# Side-chain changes in a nanobody against a DUF1659 protein

The surface covered by this nanobody, on a DUF1659 domain-containing protein from Acidaminococcaceae, consists of a tyrosine-bearing strand, a helix face rich in alanine and leucine, and the loops that follow each. Every structure and binding outcome described here was predicted by computer rather than measured.

Target sequence: MAAVMNVLKRSLNVSIARGEDADGNPVSKTYTYSNVKPDAEPAKMLAAGKALGSLFDNEVTGFVVVERSSLTEE

Starting nanobody: EVQLVESGGGLVQPGRSLTLSCAASGFTVSNTLVGWYRQAPGKQRELVAAILDSMLLYADSVKGRFTISRDNAKNSIYLQMNSLRPEDTALYYCAAVLTRGGSFVKYWGQGTQVTVSS

Modelled complex:
Amino acid sequence: MAAVMNVLKRSLNVSIARGEDADGNPVSKTYTYSNVKPDAEPAKMLAAGKALGSLFDNEVTGFVVVERSSLTEE
Amino acid sequence: EVQLVESGGGLVQPGRSLTLSCAASGFTVSNTLVGWYRQAPGKQRELVAAILDSMLLYADSVKGRFTISRDNAKNSIYLQMNSLRPEDTALYYCAAVLTRGGSFVKYWGQGTQVTVSS
């Protein structure tokens, strides 16, 4: 009896610079792209993230892949 | 030449639905980052929704109400807008991001007006 991990959702978070707070600390806003293919290679996700980042006038400050998975029995 | 032509705007009552269309030429929508922006009077243009391959992005203010889609055969992009609110009143622009000379270049349509009012 084997356990199986199933990817339910993969998202790509693109963080965009939004200036500084009152203390001078950098502030970012994160935009989430849903429906990223579970088998997407890191290099392709990074290229897509850069393209998606170009939708904004401000500088991209980071990319994060977030996965949610279930565990079940086969 | 890259062109984006929006249509489908109009005056609608709150709670109603409207579908915007964007006919694209000069590039293939299936391979391209495309989306919708809007600009309300006195405000900055804001991203509403975007699609690249299977990836979808929606502004928080429209999640659950708006749906972006594309029809690769017609080389067109759509925005289905449900449960419209007065705050959705804006000039809506279709946009595409292409690579030119190693850089990203955004292209815009002329826009289509959506007015939500009783």

Numbering is sequential along each chain, not by an antibody scheme, and residues belong to the binder unless assigned to the target.

## K106→R

K106, in CDR3, formed a salt bridge with target D57 and hydrogen-bonded to the backbone of target L55. Changing it to arginine was predicted to be advantageous, and the change was carried forward. R106 kept both interactions, rested against target L55 and bonded to the backbone of target S54, probably because its broad guanidinium group can serve several acceptors at once.

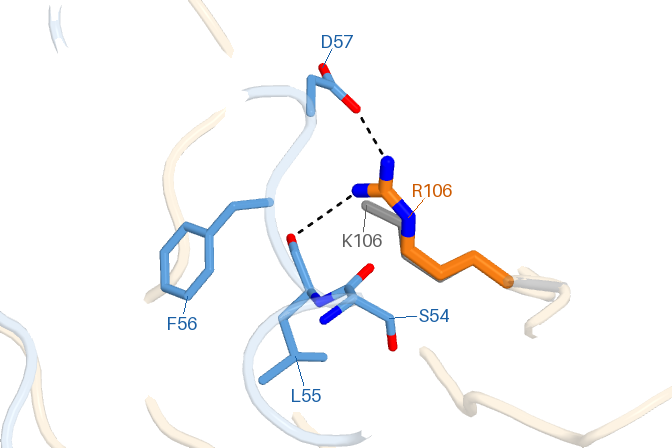
K106→R beside target S54, L55 and D57, with the old side chain gray, the new one orange and target residues blue. Throughout, dashed lines are the polar contacts of just the one model drawn; the text follows the consensus of the predictions, so the two can differ.

## L33→M and M55→N

L33, in CDR1, touched target A51, L52 and L55, while M55, in CDR2, touched target V36, A48 and L52. The pair brought a predicted loss. M33 no longer reached target L52, N55 moved to target Y33 and S34, and the backbone pairing between L56 and target S34 disappeared. Reduced hydrophobic packing may have been responsible, though neither change could be singled out.

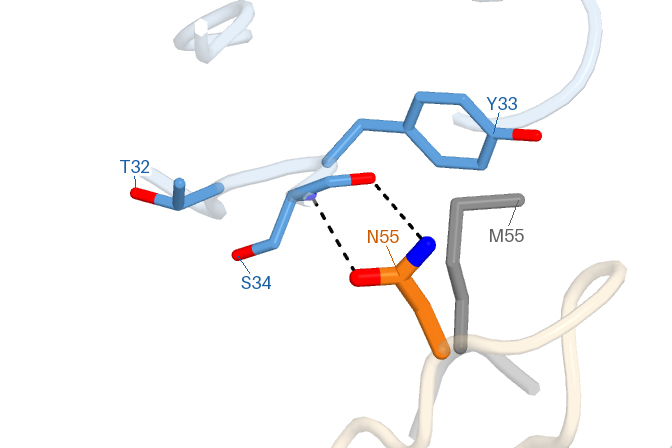
M55→N near target Y33 and S34, with the old binder laid onto the new pose.

## L52→V and F104→W

L52, in CDR2, lay against target A48 and L52, and F104, in CDR3, covered target K50, A51 and S54. This variant was inferior by the score. W104 kept the same partners, whereas V52 left the helix for target Y33. Valine may have been too short, but a cost from the bulkier tryptophan remained possible.

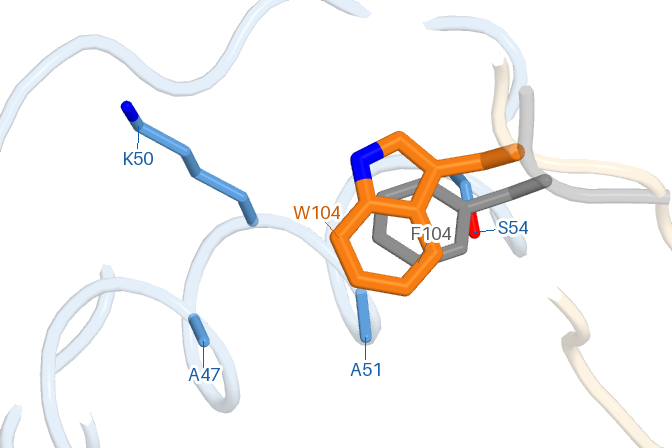
F104→W beside target K50, A51 and S54.

## F104→I

Here only the ring of F104, lying across target K50, A51 and S54, was replaced. The change was expected to reduce affinity. Isoleucine reached only target S54, suggesting that a compact, branched side chain could not span the helix as a flat ring did.

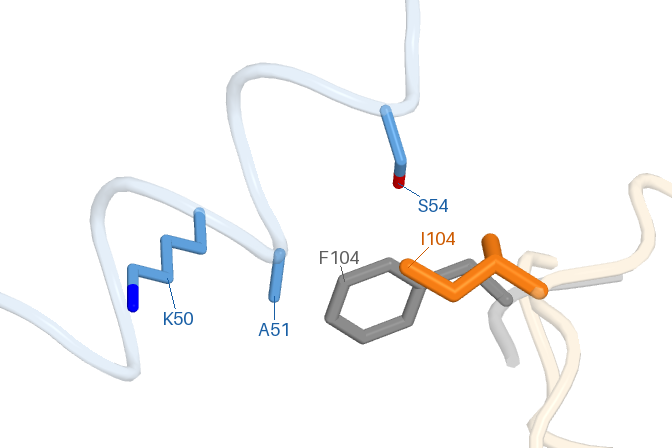
F104→I with target K50, A51 and S54.

## L52→T and L57→V

Within CDR2, L52 contacted target A48 and L52 on the helix, and L57 contacted target Y31 and Y33 on the strand. Together the changes were predicted to be severely damaging. The binder could not be placed reliably, so no contacts were available to explain the result.

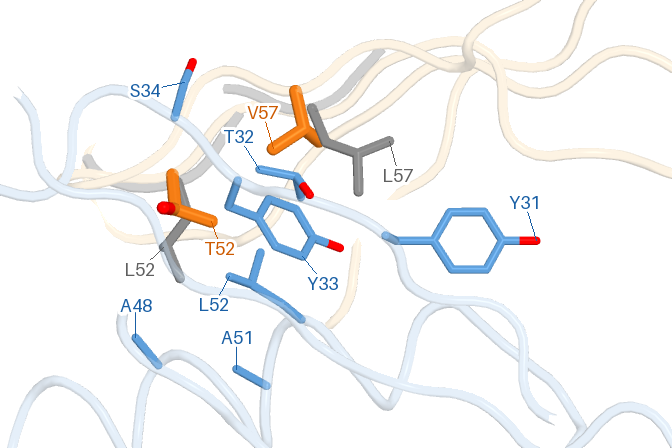
L52→T and L57→V laid onto the earlier design's pose, near target Y31, Y33, A48 and L52.

## L33→F and L52→K

Both leucines faced the helix, L33 at target A51, L52 and L55, and L52 at target A48 and L52. The outcome was a predicted loss. F33 kept its partners, but K52 only grazed target Y33, the binder shifted, and framework residues Y37 and L47 stopped packing against target L55. Either the extra bulk or a charge beside a nonpolar surface could have displaced it.

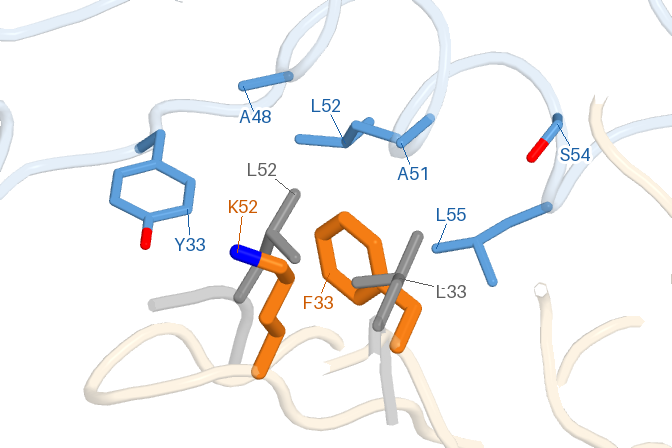
L33→F and L52→K among target Y33, A51, L52 and L55.

## S54→E

S54, in CDR2, hydrogen-bonded to the backbone of target N35. Glutamate was predicted to be tolerated, but offered no gain and was not retained. E54 bonded to target N35 through its own backbone, which may explain why the side chain mattered little. R106 lost its bond to target S54 without evident cost.

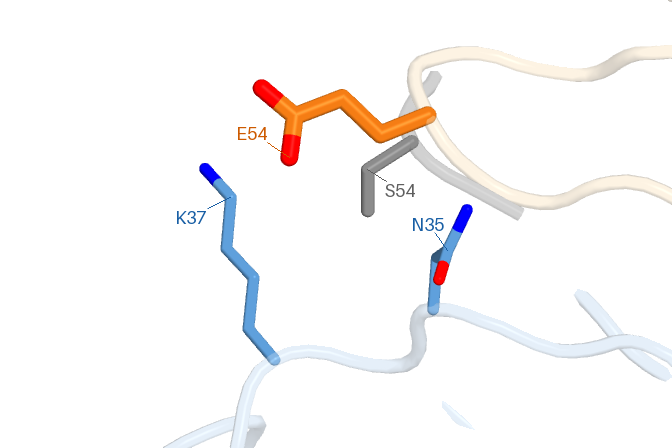
S54→E near target N35 and K37.

## L33→I

L33, resting on target A51, L52 and L55, was exchanged for its isomer. The variant was about level by the score, and leucine stayed. I33 touched the same residues, as seemed reasonable for a side chain of equal size, and R106 added a bond to the backbone of target F56.

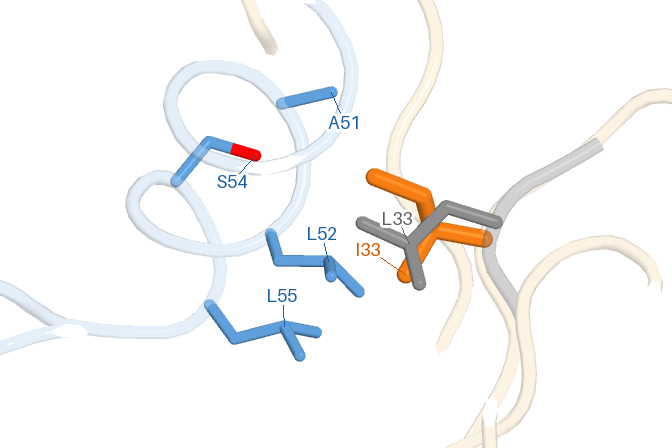
L33→I facing target A51, L52 and L55.

## L57→I

L57 leaned on the tyrosines at target Y31 and Y33. Isoleucine here was predicted to be damaging. It retained both partners, so the local contacts did not explain the loss. Branching next to the backbone may have fitted less comfortably against the rings.

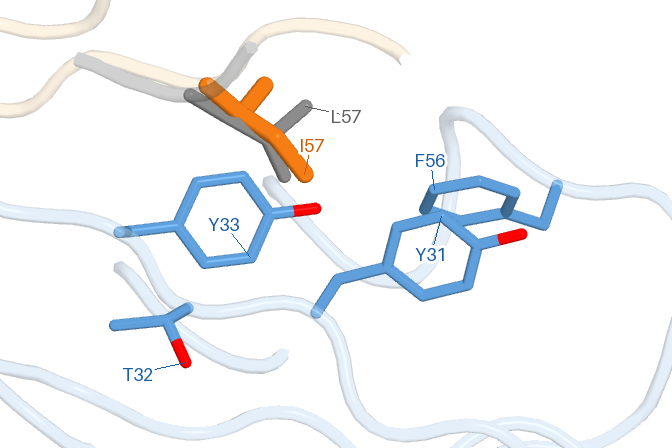
L57→I against target Y31 and Y33.

## R106→L

R106 paired with target D57, bonded to the backbone of target S54 and L55, and lay against the latter. Leucine was expected to reduce affinity. Only the packing on target L55 survived, suggesting that nonpolar contact could not replace the charge and hydrogen bonds.

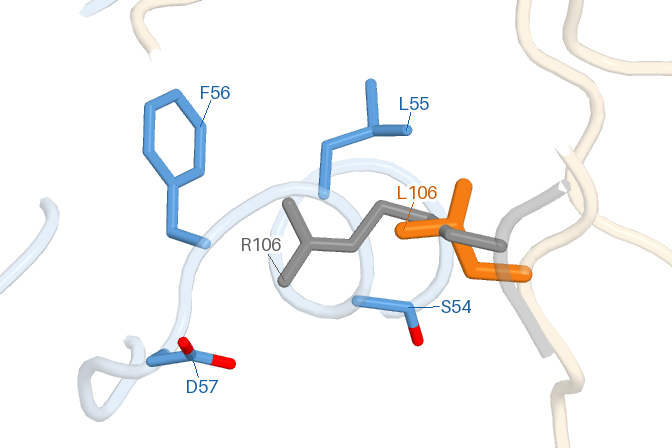
R106→L beside target S54, L55 and D57.

## L33→A

This change trimmed L33, which touched target A51, L52 and L55, to a methyl side chain. It gave a predicted gain and joined R106 in the best design so far. A33 touched only target A51, and L47 lost target L55, but V97 in CDR3 now met target S54 and L55, and R106 bonded to the backbone of target F56. The smaller residue plausibly let CDR3 settle against the helix, so giving up local contacts may have improved the overall fit.

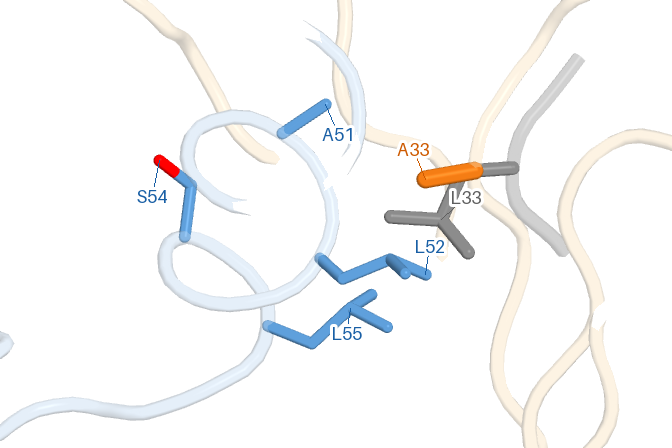
L33→A facing target A51, L52, S54 and L55.

## M55→N

M55 occupied a hydrophobic patch formed by target V36, A48 and L52. Asparagine, now on its own, produced a large predicted loss. N55 touched only target Y33, and L56 lost a backbone hydrogen bond to target S34. The short, polar amide probably could neither reach nor suit the patch.

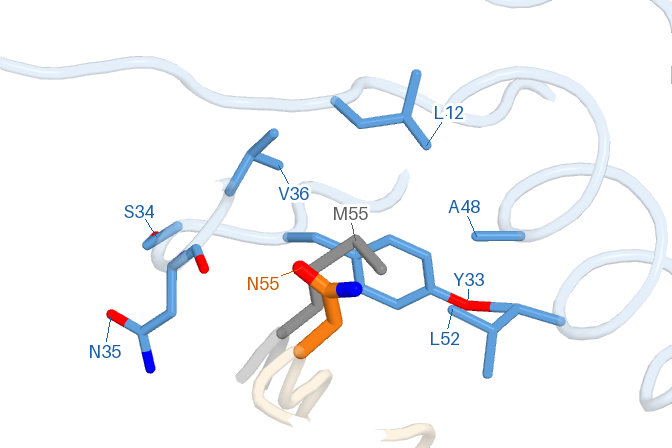
M55→N among target Y33, V36, A48 and L52.

## R106→I

In the best design so far, R106 bonded to the backbone of target S54 and F56, lay on target L55 and paired with target D57. Isoleucine was far inferior by the score. Like leucine, it kept only the contact with target L55, strengthening the inference that this site needed polar interactions.

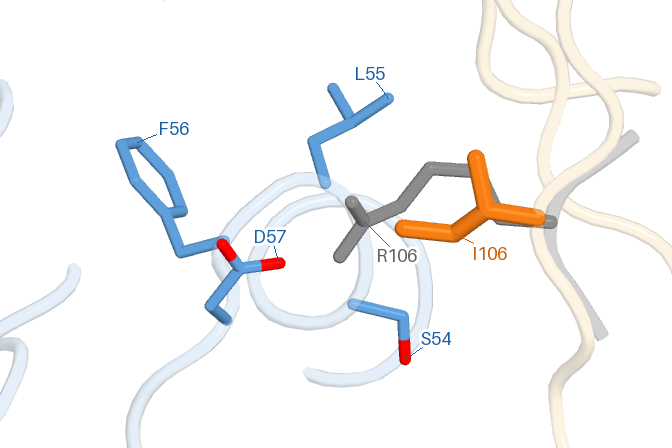
R106→I beside target S54, L55, F56 and D57.

## L57→V

L57, against target Y31 and Y33, was shortened with no accompanying change. Affinity was expected to fall sharply. V57 still touched both tyrosines and added target T32, so lost partners were not the explanation. Valine shares isoleucine's early branching and is smaller, which may have worsened the fit further.

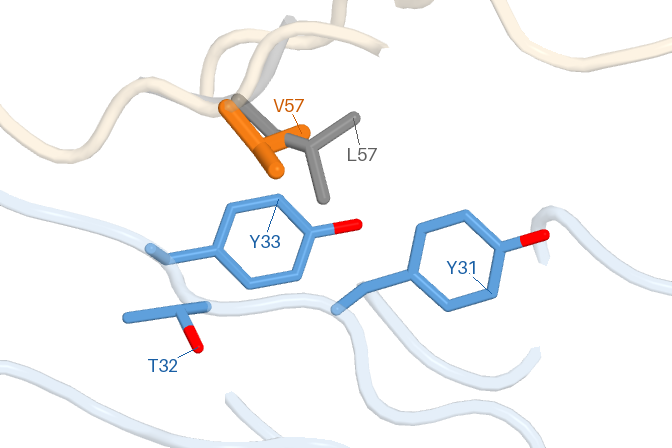
L57→V against target Y31, T32 and Y33.

## L52→E

L52 covered the nonpolar side chains of target A48 and L52. Glutamate was predicted to be damaging. E52 packed against and hydrogen-bonded to target Y33 and kept target A48, but lost target L52. The new bond probably did not repay the cost of partly burying a charge.

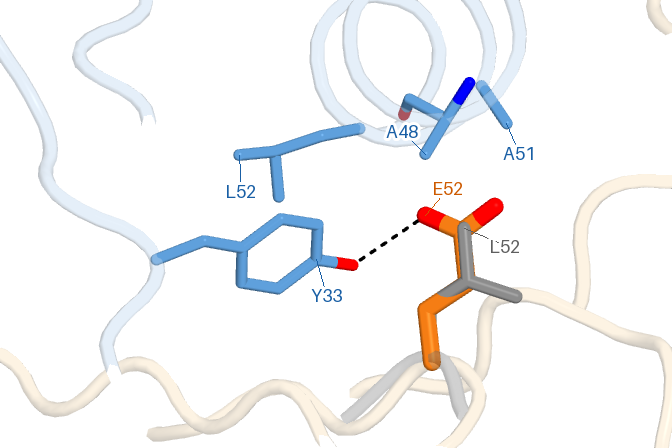
L52→E near target Y33, A48 and L52.

## L56→Y and L57→M

L56 paired through its backbone with target S34, next to L57 on target Y31 and Y33. The variant was superior by the score, and both changes were kept. Y56 preserved the pairing and lay against target S34 and N35, while M57 spanned target Y31, T32 and Y33. Elsewhere, A50 reached target Y33 and L47 regained target L55, although M55 lost target A48. Fuller coverage of the strand may have helped, but neither change was tested alone.

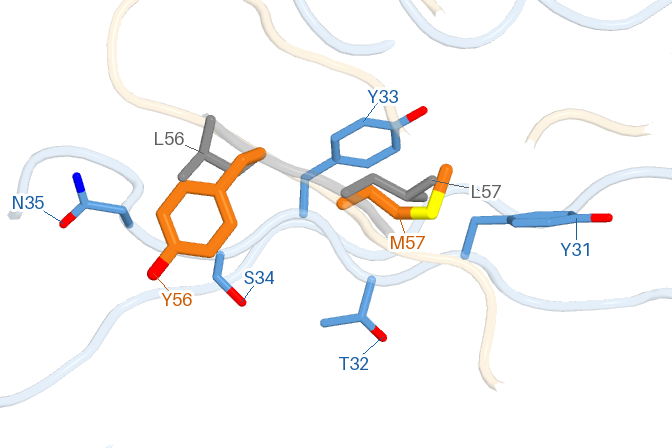
L56→Y and L57→M along target Y31 to N35.

## M55→Q

M55 now rested on target V36. Glutamine, similar in length, led to a predicted loss, and methionine stayed. Q55 touched the same valine, so the likely cause was a polar amide in hydrophobic surroundings, as with asparagine.

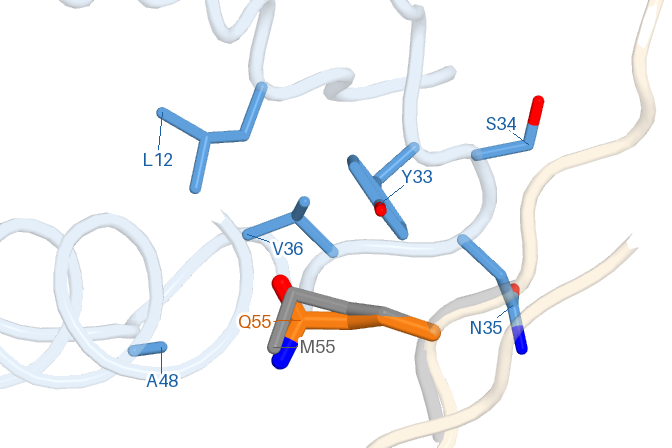
M55→Q near target Y33, V36 and A48.

## The design with L33→A, L56→Y, L57→M and K106→R

The best design overall carried these four changes. It was far superior to the start by the score, and its interface was predicted with confidence.

Final nanobody: EVQLVESGGGLVQPGRSLTLSCAASGFTVSNTAVGWYRQAPGKQRELVAAILDSMYMYADSVKGRFTISRDNAKNSIYLQMNSLRPEDTALYYCAAVLTRGGSFVRYWGQGTQVTVSS

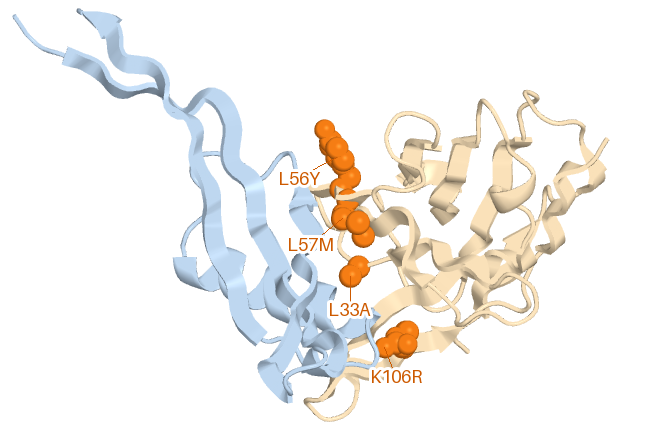
The whole final complex, with the target pale blue, the binder pale orange and the side chains that differ from the start as orange spheres.

## What this target wants from a binder

Along the target helix and the loop after it, the predictions favored arginine at binder position 106, engaging target D57 and the nearby backbone, together with phenylalanine at 104, leucine at 52 and a small alanine at 33. Along the strand, they favored methionine at 55 against target V36, and Y56 with M57 as a pair, with backbone pairing to target S34 intact. Binder position 54 accepted either serine or glutamate.

The predictions argued against aliphatic residues at binder position 106, isoleucine at 104, charge at 52, polar amides at 55, and valine or isoleucine at 57.